# Mutating a nanobody against an RNA 2',3'-cyclic phosphodiesterase

The target is the RNA 2',3'-cyclic phosphodiesterase from Kyrpidia.

Target sequence: MGRYFWGIGVPEEIGLRMEEWIADRGGQIPVKRWYRSVQFHVTLLFFGDLIDANLEEAHRAAEEAAEATASFVLTSDGVGAFSRSRVVWLGLKASPPLFALRRRLWEVAVSLNAADNDRPTYRPHITLGRLSRPWDPTQVDPENLRLLKGLQFPVDRFHLYESRLSPAGPEYRIVRSFMFLGEKTEG

Starting nanobody, numbered sequentially along the chain: EVQLVESGGGLVQAGGFLRLSCELRGSTSSNYIDAWFRQAPGKEREFVAGMTSSGSTREFVKGRFTISRDNAKSTVYLQMSSLKPEDTAIYFCARADYGGGGGPDDEIDYWGRGTQVTVSS

Modelled complex:
């Protein structure tokens, strides 16, 4: 019983800058648990209970998607929240290559009958932590929410992650990595 | 609003068995994980067994502990057999409730108060 997802890791240096913001500015937000840099990631597609029979087929299809994908750069946007799931997150600026990768992976998940635990509408973000209660981002100084805007990091791979329950919050383990091998766009 | 109420703990001889029960009270989403954790004196709380709402299970104590659920009673069980003194701990029922959120942020949302299991030699 593992909870599986395809995701992009956040580089250590960027994750440490996010932790610094949490330490300096996070006190105004009603957070039950802030995540640490080792937990930060961008989810591409969440499977949930991916059965072992589908893992090998998922690996092969993920390798094909990675082989067709050129490296790209993600840029952070401001801090926000999803009130229903009580998640505070760092947003990402629109990224056509990210959405193209997500769309390809979505099609794979549909073909495996493994898309039921995700949504067709994709809202890329990096979870920063869990709220203790519903929270409206307009209740804090908007300048504080913008301090994390504009962080850039290269993306040259994605992973299959396993999410495991822990008393200290979710633990993520990389099961397999898929390197991007597509033709780069000179820019 | 959600409560988890454990029962069934107590003192038992080594080699014996117990069945722990955890009644869920209140309403939650249809997508969740029920789990048992334990904490021995001076140790961190550790995962023992879990069951998803779809019925998939995982047990870390190989061959000795089994998780099960009775949906009609909203109750989760931990069947413990061949008990050893090192199984002595407070056993906690827990639920991770996904609600309307998507994604991999599985986290325990509700904890029970725990039930003591003591295994004597």
């Amino acid at each position: 019983m593992g909870r599986y997802f395809w995701g992009i890791g956040v580089p250590e240096e960027i994750g440490l800058r996010m932790e610094e913001w949490i330490a300096d500015r996070g006190g105004q937000i009603p957070v039950k648990r802030w995540y640490r840099s080792v937990q930060f990631h961008v989810t591409l597609l969440f499977f949930g209970d991916l059965i072992d029979a589908n893992l090998e087929e998922a690996h092969r299809a993920a390798e094909e998607a990675a082989e067709a994908t050129a490296s790209f750069v993600l840029t952070s946007d401001g801090v926000g929240a999803f009130s229903r799931s009580r998640v505070v997150w760092l947003g990402l600026k629109a990224s056509p290559p990210l959405f193209a990768l997500r769309r390809r992976l979505w099609e794979v998940a549909v073909s495996l009958n493994a898309a039921d635990n995700d949504r067709p509408t994709y809202r890329p973000h990096i979870t920063l932590g869990r709220l203790s209660r519903p929270w409206d981002p307009t209740q804090v100084d908007p300048e504080n929410l913008r301090l994390l805007k504009g962080l850039q990091f290269p993306v040259d791979r994605f992973h299959l992650y396993e999410s495991r329950l822990s008393p200290a919050g979710p633990e993520y383990r990389i099961v397999r990595s898929f390197m991007f091998l597509g033709e780069k766009t000179e820019g | 609003e959600v409560q988890l109420v454990e029962s069934g703990g107590g003192l038992v001889q080594a080699g014996g068995f117990l069945r722990l029960s955890c009644e869920l009270r209140g309403s939650t989403s249809s997508n969740y994980i029920d789990a048992w954790f334990r904490q021995a004196p001076g140790k961190e709380r550790e995962f023992v067994a879990g069951m998803t709402s779809s019925g998939s299970t995982r047990e870390f104590v190989k061959g000795r502990f089994t998780i099960s659920r009775d949906n009609a009673k909203s109750t989760v069980y931990l069947q413990m057999s061949s008990l050893k003194p090192e199984d002595t701990a407070i056993y906690f029922c827990a639920r991770a409730d996904y609600g309307g959120g998507g994604g991999p942020d599985d986290e325990i949302d509700y904890w029970g108060r725990g039930t003591q299991v003591t295994v004597s030699s």

All structures and binding effects here are computed predictions, and none has been measured.

## 1. A35->L + G102->D + E107->D

The binder's A35 (CDR1) grazes target L165, and G102 (CDR3) has no lasting partner. E107 (CDR3) forms a salt bridge with target R33, hydrogen-bonds to Y35 and lies against R130, G169 and P170.

The mutant ranks about level with the starting design, which remains the parent sequence. L35 now rests against target L165, D102 meets F82, and D107 pairs with K32 and R33. However, the binder's P104 and D105 lose hydrogen bonds to target S163 and Y172, so gains and losses may cancel.

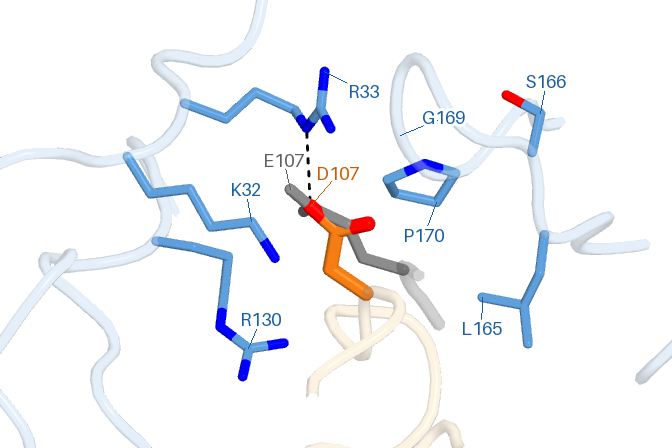
E107->D with target K32, R33, R130, L165, S166, G169 and P170, showing the old side chain in gray, the new one in orange and target residues in blue. Each close-up shows one of several predicted models, with close polar atoms joined by dashes; the text follows the consensus of the predictions, so the two can differ.

## 2. T57->D

T57, in the binder's CDR2, only brushes target M1. The prediction is essentially unchanged, and the mutation is dropped.

D57 finds no regular partner, while its CDR2 neighbors T52 and S54 lose their hydrogen bonds to target D49. Those bonds apparently count for little.

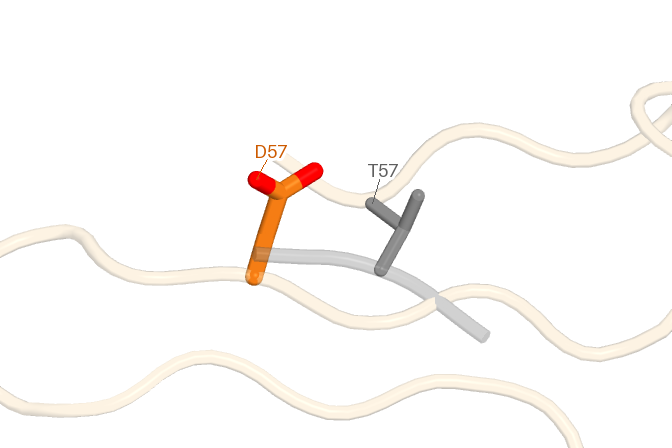
T57->D, with no target residue close enough to be drawn.

## 3. S29->F + E107->D

The binder's S29 (CDR1) makes no consistent contact, and E107 again lies among target R33, Y35, R130 and P170. This mutant is predicted to bind better and becomes the parent sequence.

F29 just reaches target R84, while D107 keeps the R33 salt bridge and the P170 contact. The shorter acid may fit more snugly, but it also appeared in the neutral first mutant, and neither mutation is tried alone.

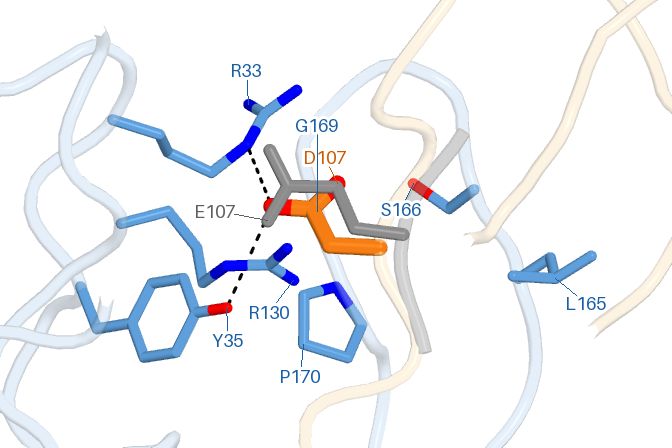
E107->D with target R33, Y35, R130, L165, S166, G169 and P170.

## 4. G100->D + D106->M + D109->M

All three positions are in the binder's CDR3. G100 skims target R119, D106 forms a salt bridge with R3, and D109 pairs with K32 and R130.

The result is a predicted gain, and all three mutations are carried forward. D100 meets target F82 and makes a backbone hydrogen bond to S85. M106 lies against R3 and L165, and M109 against K32 and R130. Elsewhere, binder D97 picks up a salt bridge to target R130, and binder F29 settles against R84 and S85.

Lysine and arginine have long hydrocarbon stems, which a flexible methionine can cover. That may compensate for the lost charge pairs, though the gain belongs to the set as a whole.

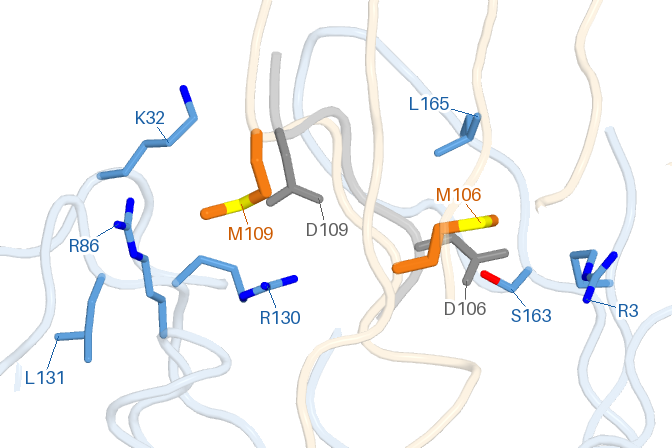
D106->M and D109->M with target R3, K32, R86, R130, L131, S163 and L165.

## 5. D107->T

The binder's D107 holds a salt bridge to target R33 and a hydrogen bond to Y35, and also touches R130 and P170. With threonine here, the design ranks worse, so aspartate stays.

T107 still bonds to target Y35 and touches R130, but it lets go of R33 and P170. The likely cause is that a neutral hydroxyl cannot replace a carboxylate opposite the arginine.

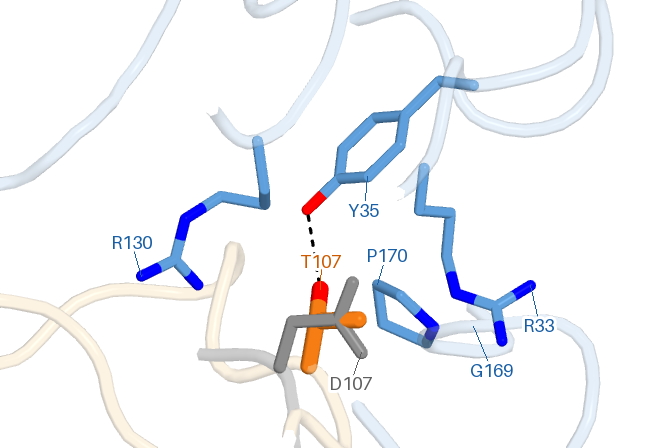
D107->T with target R33, Y35, R130, G169 and P170.

## 6. M109->Y

The binder's M109 lies against target K32 and R130. The tyrosine mutant roughly ties with the parent sequence in the prediction and is not adopted.

Y109 keeps both contacts, adds target R86 and hydrogen-bonds to the backbone of L131. Meanwhile, binder F29 leaves target R84 and S85, and binder D100 leaves F82. There seems to be room for a ring, but with no net benefit.

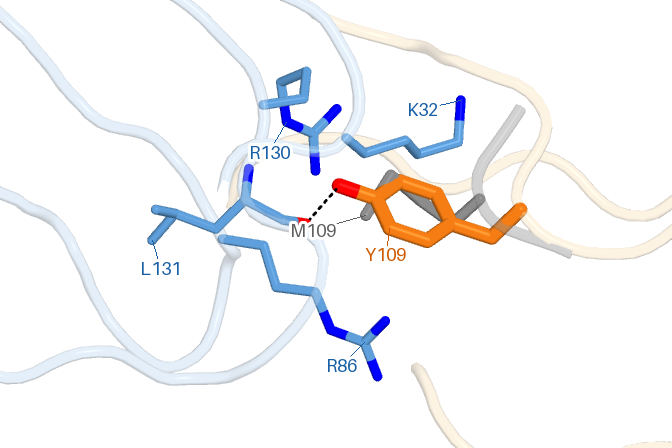
M109->Y with target K32, R86, R130 and L131.

## 7. F29->I

F29, in the binder's CDR1, rests against the target loop at R84 and S85. Isoleucine makes no real difference to the ranking, and F29 is retained.

I29 has no sustained contact with the target. Since the ring can go at no evident cost, its contact with this loop is probably peripheral.

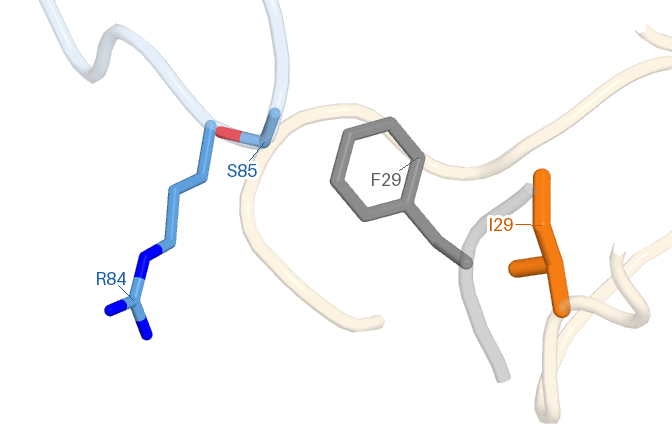
F29->I with target R84 and S85.

## 8. Y98->F + D107->N + Y110->K

In the binder's CDR3, Y98 hydrogen-bonds to target R3, D107 pairs with R33, and Y110 lightly contacts R86. The combination comes out behind in the prediction and is discarded.

F98 has no hydroxyl for target R3 and only grazes R130, while K110 finds no partner. N107 hydrogen-bonds to target R33 and Y35, but an amide cannot form a salt bridge. The missing charge is a plausible cause, in line with mutant 5, although the other two mutations may contribute.

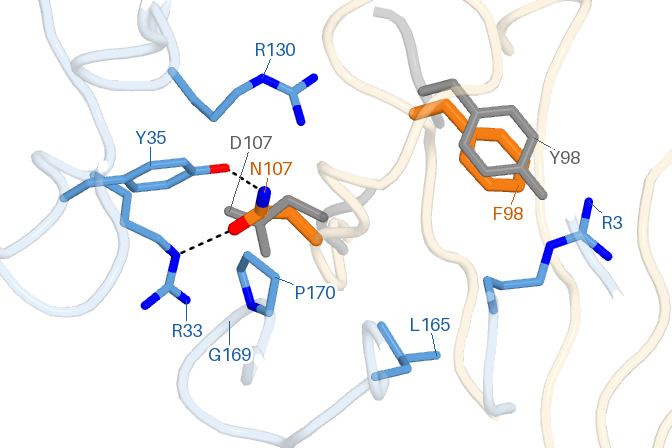
D107->N and Y98->F with target R3, R33, Y35, R130, L165, G169 and P170.

## 9. D100->S

The binder's D100 touches target F82 and bonds to S85 through its backbone. Serine is on a par by the score, so the parent sequence stands.

S100 keeps the contact with target F82 but loses the bond to S85. Neither that bond nor the negative charge appears essential.

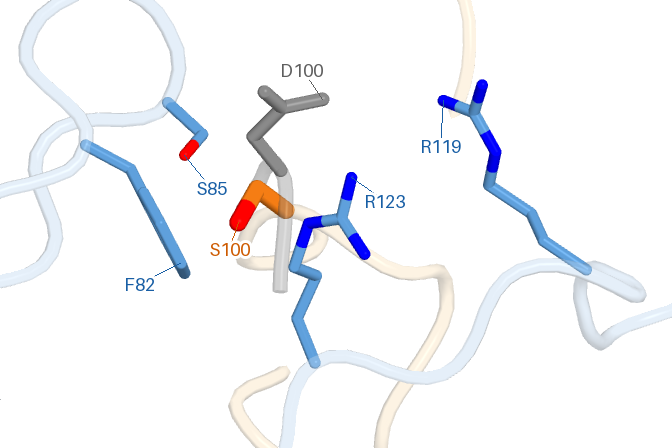
D100->S with target F82, S85, R119 and R123.

## 10. D107->R + Y110->F

The binder's D107 is paired with target R33 and bonded to Y35, while Y110 has just a glancing contact with R86. This mutant shows a large predicted loss and is rejected.

The complex can no longer be modelled reliably, so new contacts cannot be assigned. In the parent's arrangement, an arginine at 107 would bring bulk and positive charge up against target R33 and R130. That looks more disruptive than removing a hydroxyl at 110, but the two are not separated.

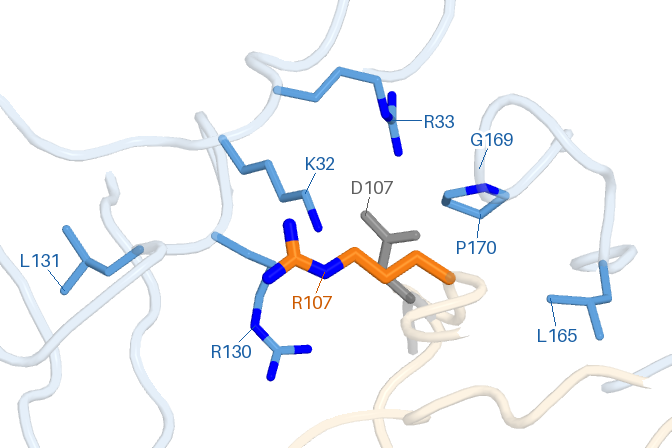
D107->R with target K32, R33, R130, L131, L165, G169 and P170.

## 11. D100->R

This mutation reverses the charge of the binder's D100, which sits by target F82 and S85. The ranking barely moves, and D100 stays.

R100 touches target F82 and R123 and hydrogen-bonds to the R123 backbone, at the price of bringing two positive charges close. With aspartate, serine and arginine ranking alike, position 100 appears permissive.

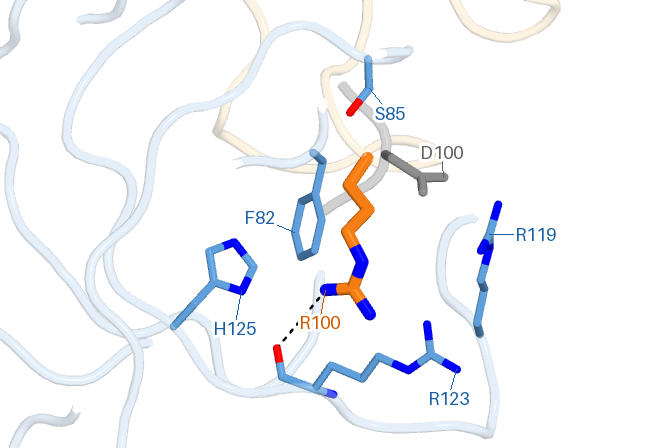
D100->R with target F82, S85, R119, R123 and H125.

## 12. P104->A + D107->G

The binder's P104 (CDR3) nestles against F5, T43 and F46 on the target's strands, and its backbone bonds to Y172. D107 supplies the salt bridge to target R33. The double mutant is inferior by the score and is not kept.

The binder shifts on the target. A104 retains target F5 and Y172 but no longer reaches T43 or F46, and G107 merely skims R130 and P170. Binder D97 also loses its salt bridge to target R130. Trimming both side chains probably loosens the loop's fit, though their separate costs are unknown.

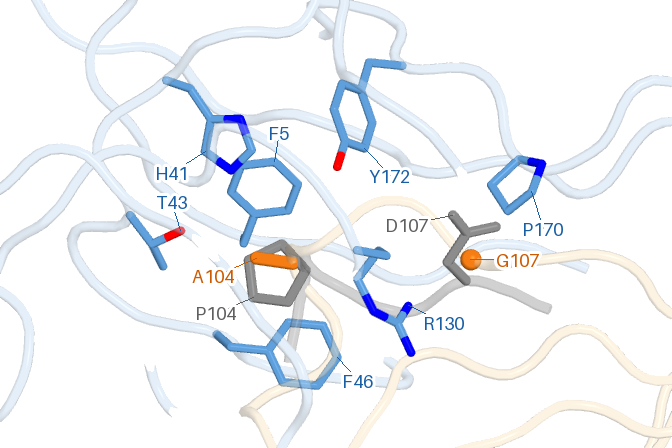
P104->A and D107->G with target F5, H41, T43, F46, R130, P170 and Y172.

## 13. Y98->R

Y98, in the binder's CDR3, hydrogen-bonds to target R3. The arginine mutant comes out ahead in the prediction and takes over as the parent sequence.

R98 makes only faint contact with target S85 and R130, and binder D100 loses its contact with F82. The contacts do not explain the gain, especially with another positive charge entering such a basic site. They do suggest that the tyrosine's hydrogen bond is dispensable.

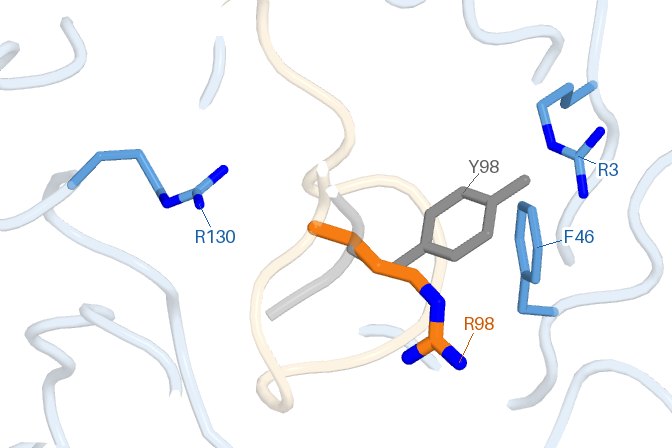
Y98->R with target R3, F46 and R130.

## 14. R58->N

The binder's R58 (CDR2) touches target M1 and G2, bonds to the G2 backbone and forms a salt bridge with D49. Predicted binding is about the same with asparagine, and R58 is left in place.

N58 retains only the contact with target M1. As in mutant 2, polar links from CDR2 to target D49 seem to add little, perhaps because water competes for them.

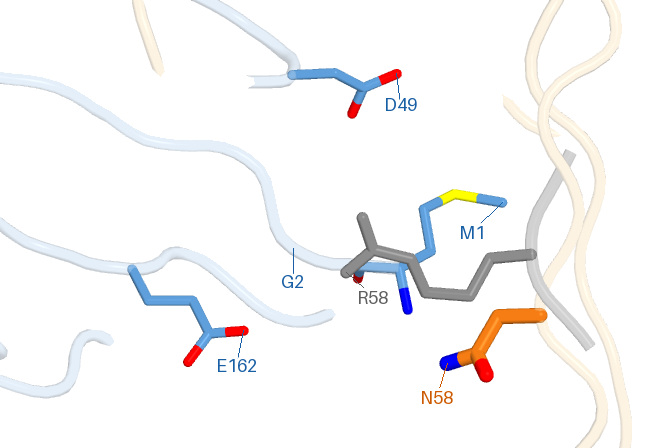
R58->N with target M1, G2, D49 and E162.

## 15. D107->T

This mutation returns in a parent sequence that now carries R98. The binder's D107 still pairs with target R33, bonds to Y35 and touches P170. Threonine again gives a predicted loss and is set aside.

This time T107 keeps both target Y35 and P170, and touches R130, yet R33 is still missing. That strengthens the inference that the salt bridge is what matters.

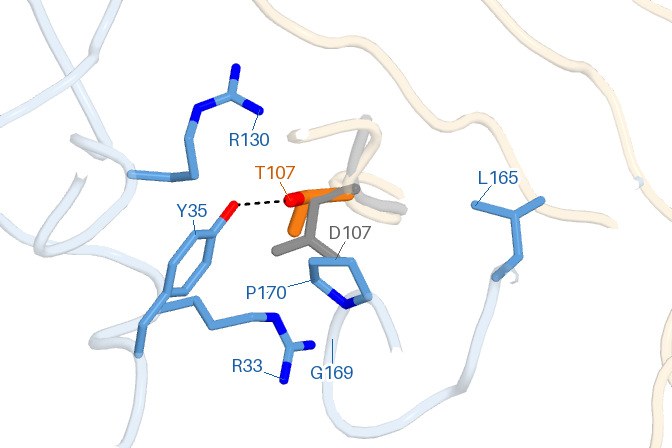
D107->T with target R33, Y35, R130, L165, G169 and P170.

## 16. M109->L

The binder's M109 lies along target K32 and R130, with a backbone hydrogen bond to K32. The leucine mutant is predicted to bind worse, so methionine remains.

L109 makes the same contacts, which leaves the loss unexplained. Shape is one possibility: methionine is long and flexible and the tolerated tyrosine is long and flat, whereas leucine ends in a short fork.

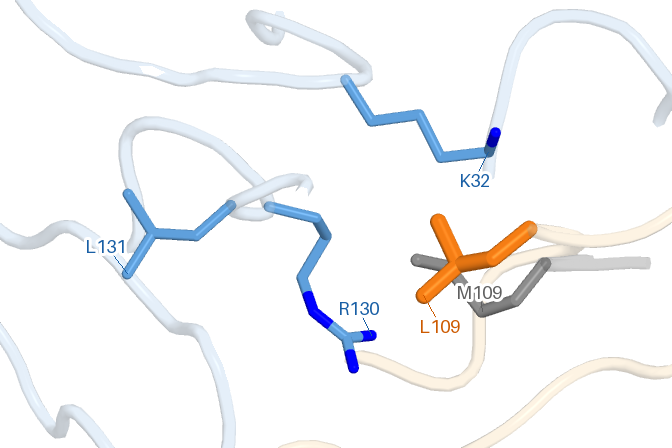
M109->L with target K32, R130 and L131.

## 17. I33->V

I33, in the binder's CDR1, contacts target M1 and L165. The valine mutant is superior by the score and is carried forward.

V33 keeps target L165 and releases M1. In CDR3, G99 gains a backbone-to-backbone hydrogen bond with target R86, and D105 takes over from P104 in bonding to target Y172, while binder I108 leaves L165. Removing one methyl group may let the neighboring CDR3 settle more favorably.

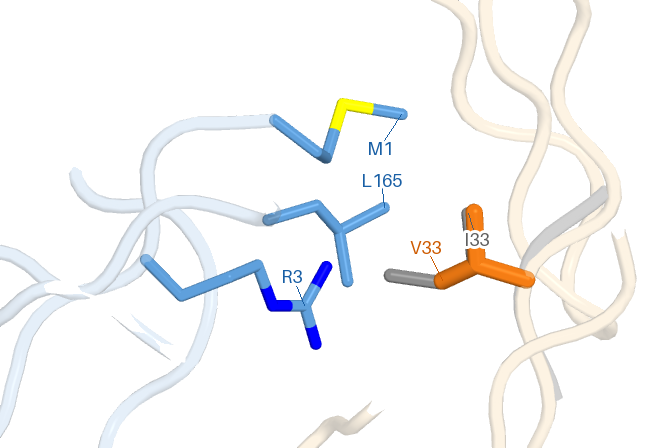
I33->V with target M1, R3 and L165.

## What this target wants from a binder

The best design is mutant 17, which carries S29->F + I33->V + Y98->R + G100->D + D106->M + E107->D + D109->M. It ranks far better than the start, and its interface is predicted with confidence.

Final sequence: EVQLVESGGGLVQAGGFLRLSCELRGSTFSNYVDAWFRQAPGKEREFVAGMTSSGSTREFVKGRFTISRDNAKSTVYLQMSSLKPEDTAIYFCARADRGDGGGPDMDIMYWGRGTQVTVSS

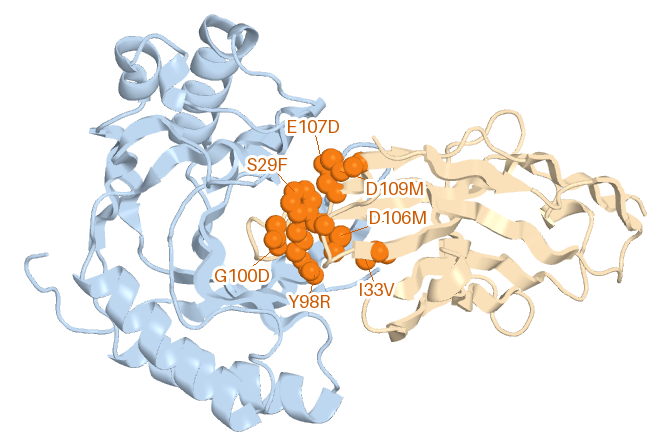
The whole final complex, with the target in pale blue, the binder in pale orange and side chains that differ from the start as orange spheres.

The predictions favor an interface carried by CDR3, with the clearest preference being an acid at binder position 107, facing target R33. Every mutant lacking it ranks worse. Binder D97 pairs with target R130, and D105 bonds to T127, R130 and Y172, although neither is tested by mutation.

Around these, the models favor well-fitted nonpolar side chains. Binder P104 sits against target F5, T43 and F46, binder M106 and the small V33 meet L165, and the untested framework residues F37 and W111 cover P167. Position 109 suits methionine or tyrosine beside target K32 and R130. Arginine is preferred to tyrosine at 98, for unclear reasons, despite lying near target R3 in the final model. Binder positions 29, 57, 58 and 100 tolerate the alternatives tried.

The predictions argue against a neutral or positive residue at 107, leucine at 109, and trimming 104 and 107 together. They also caution against assuming that every basic residue on the target needs an acidic partner, since the best design has methionines where two such acids began.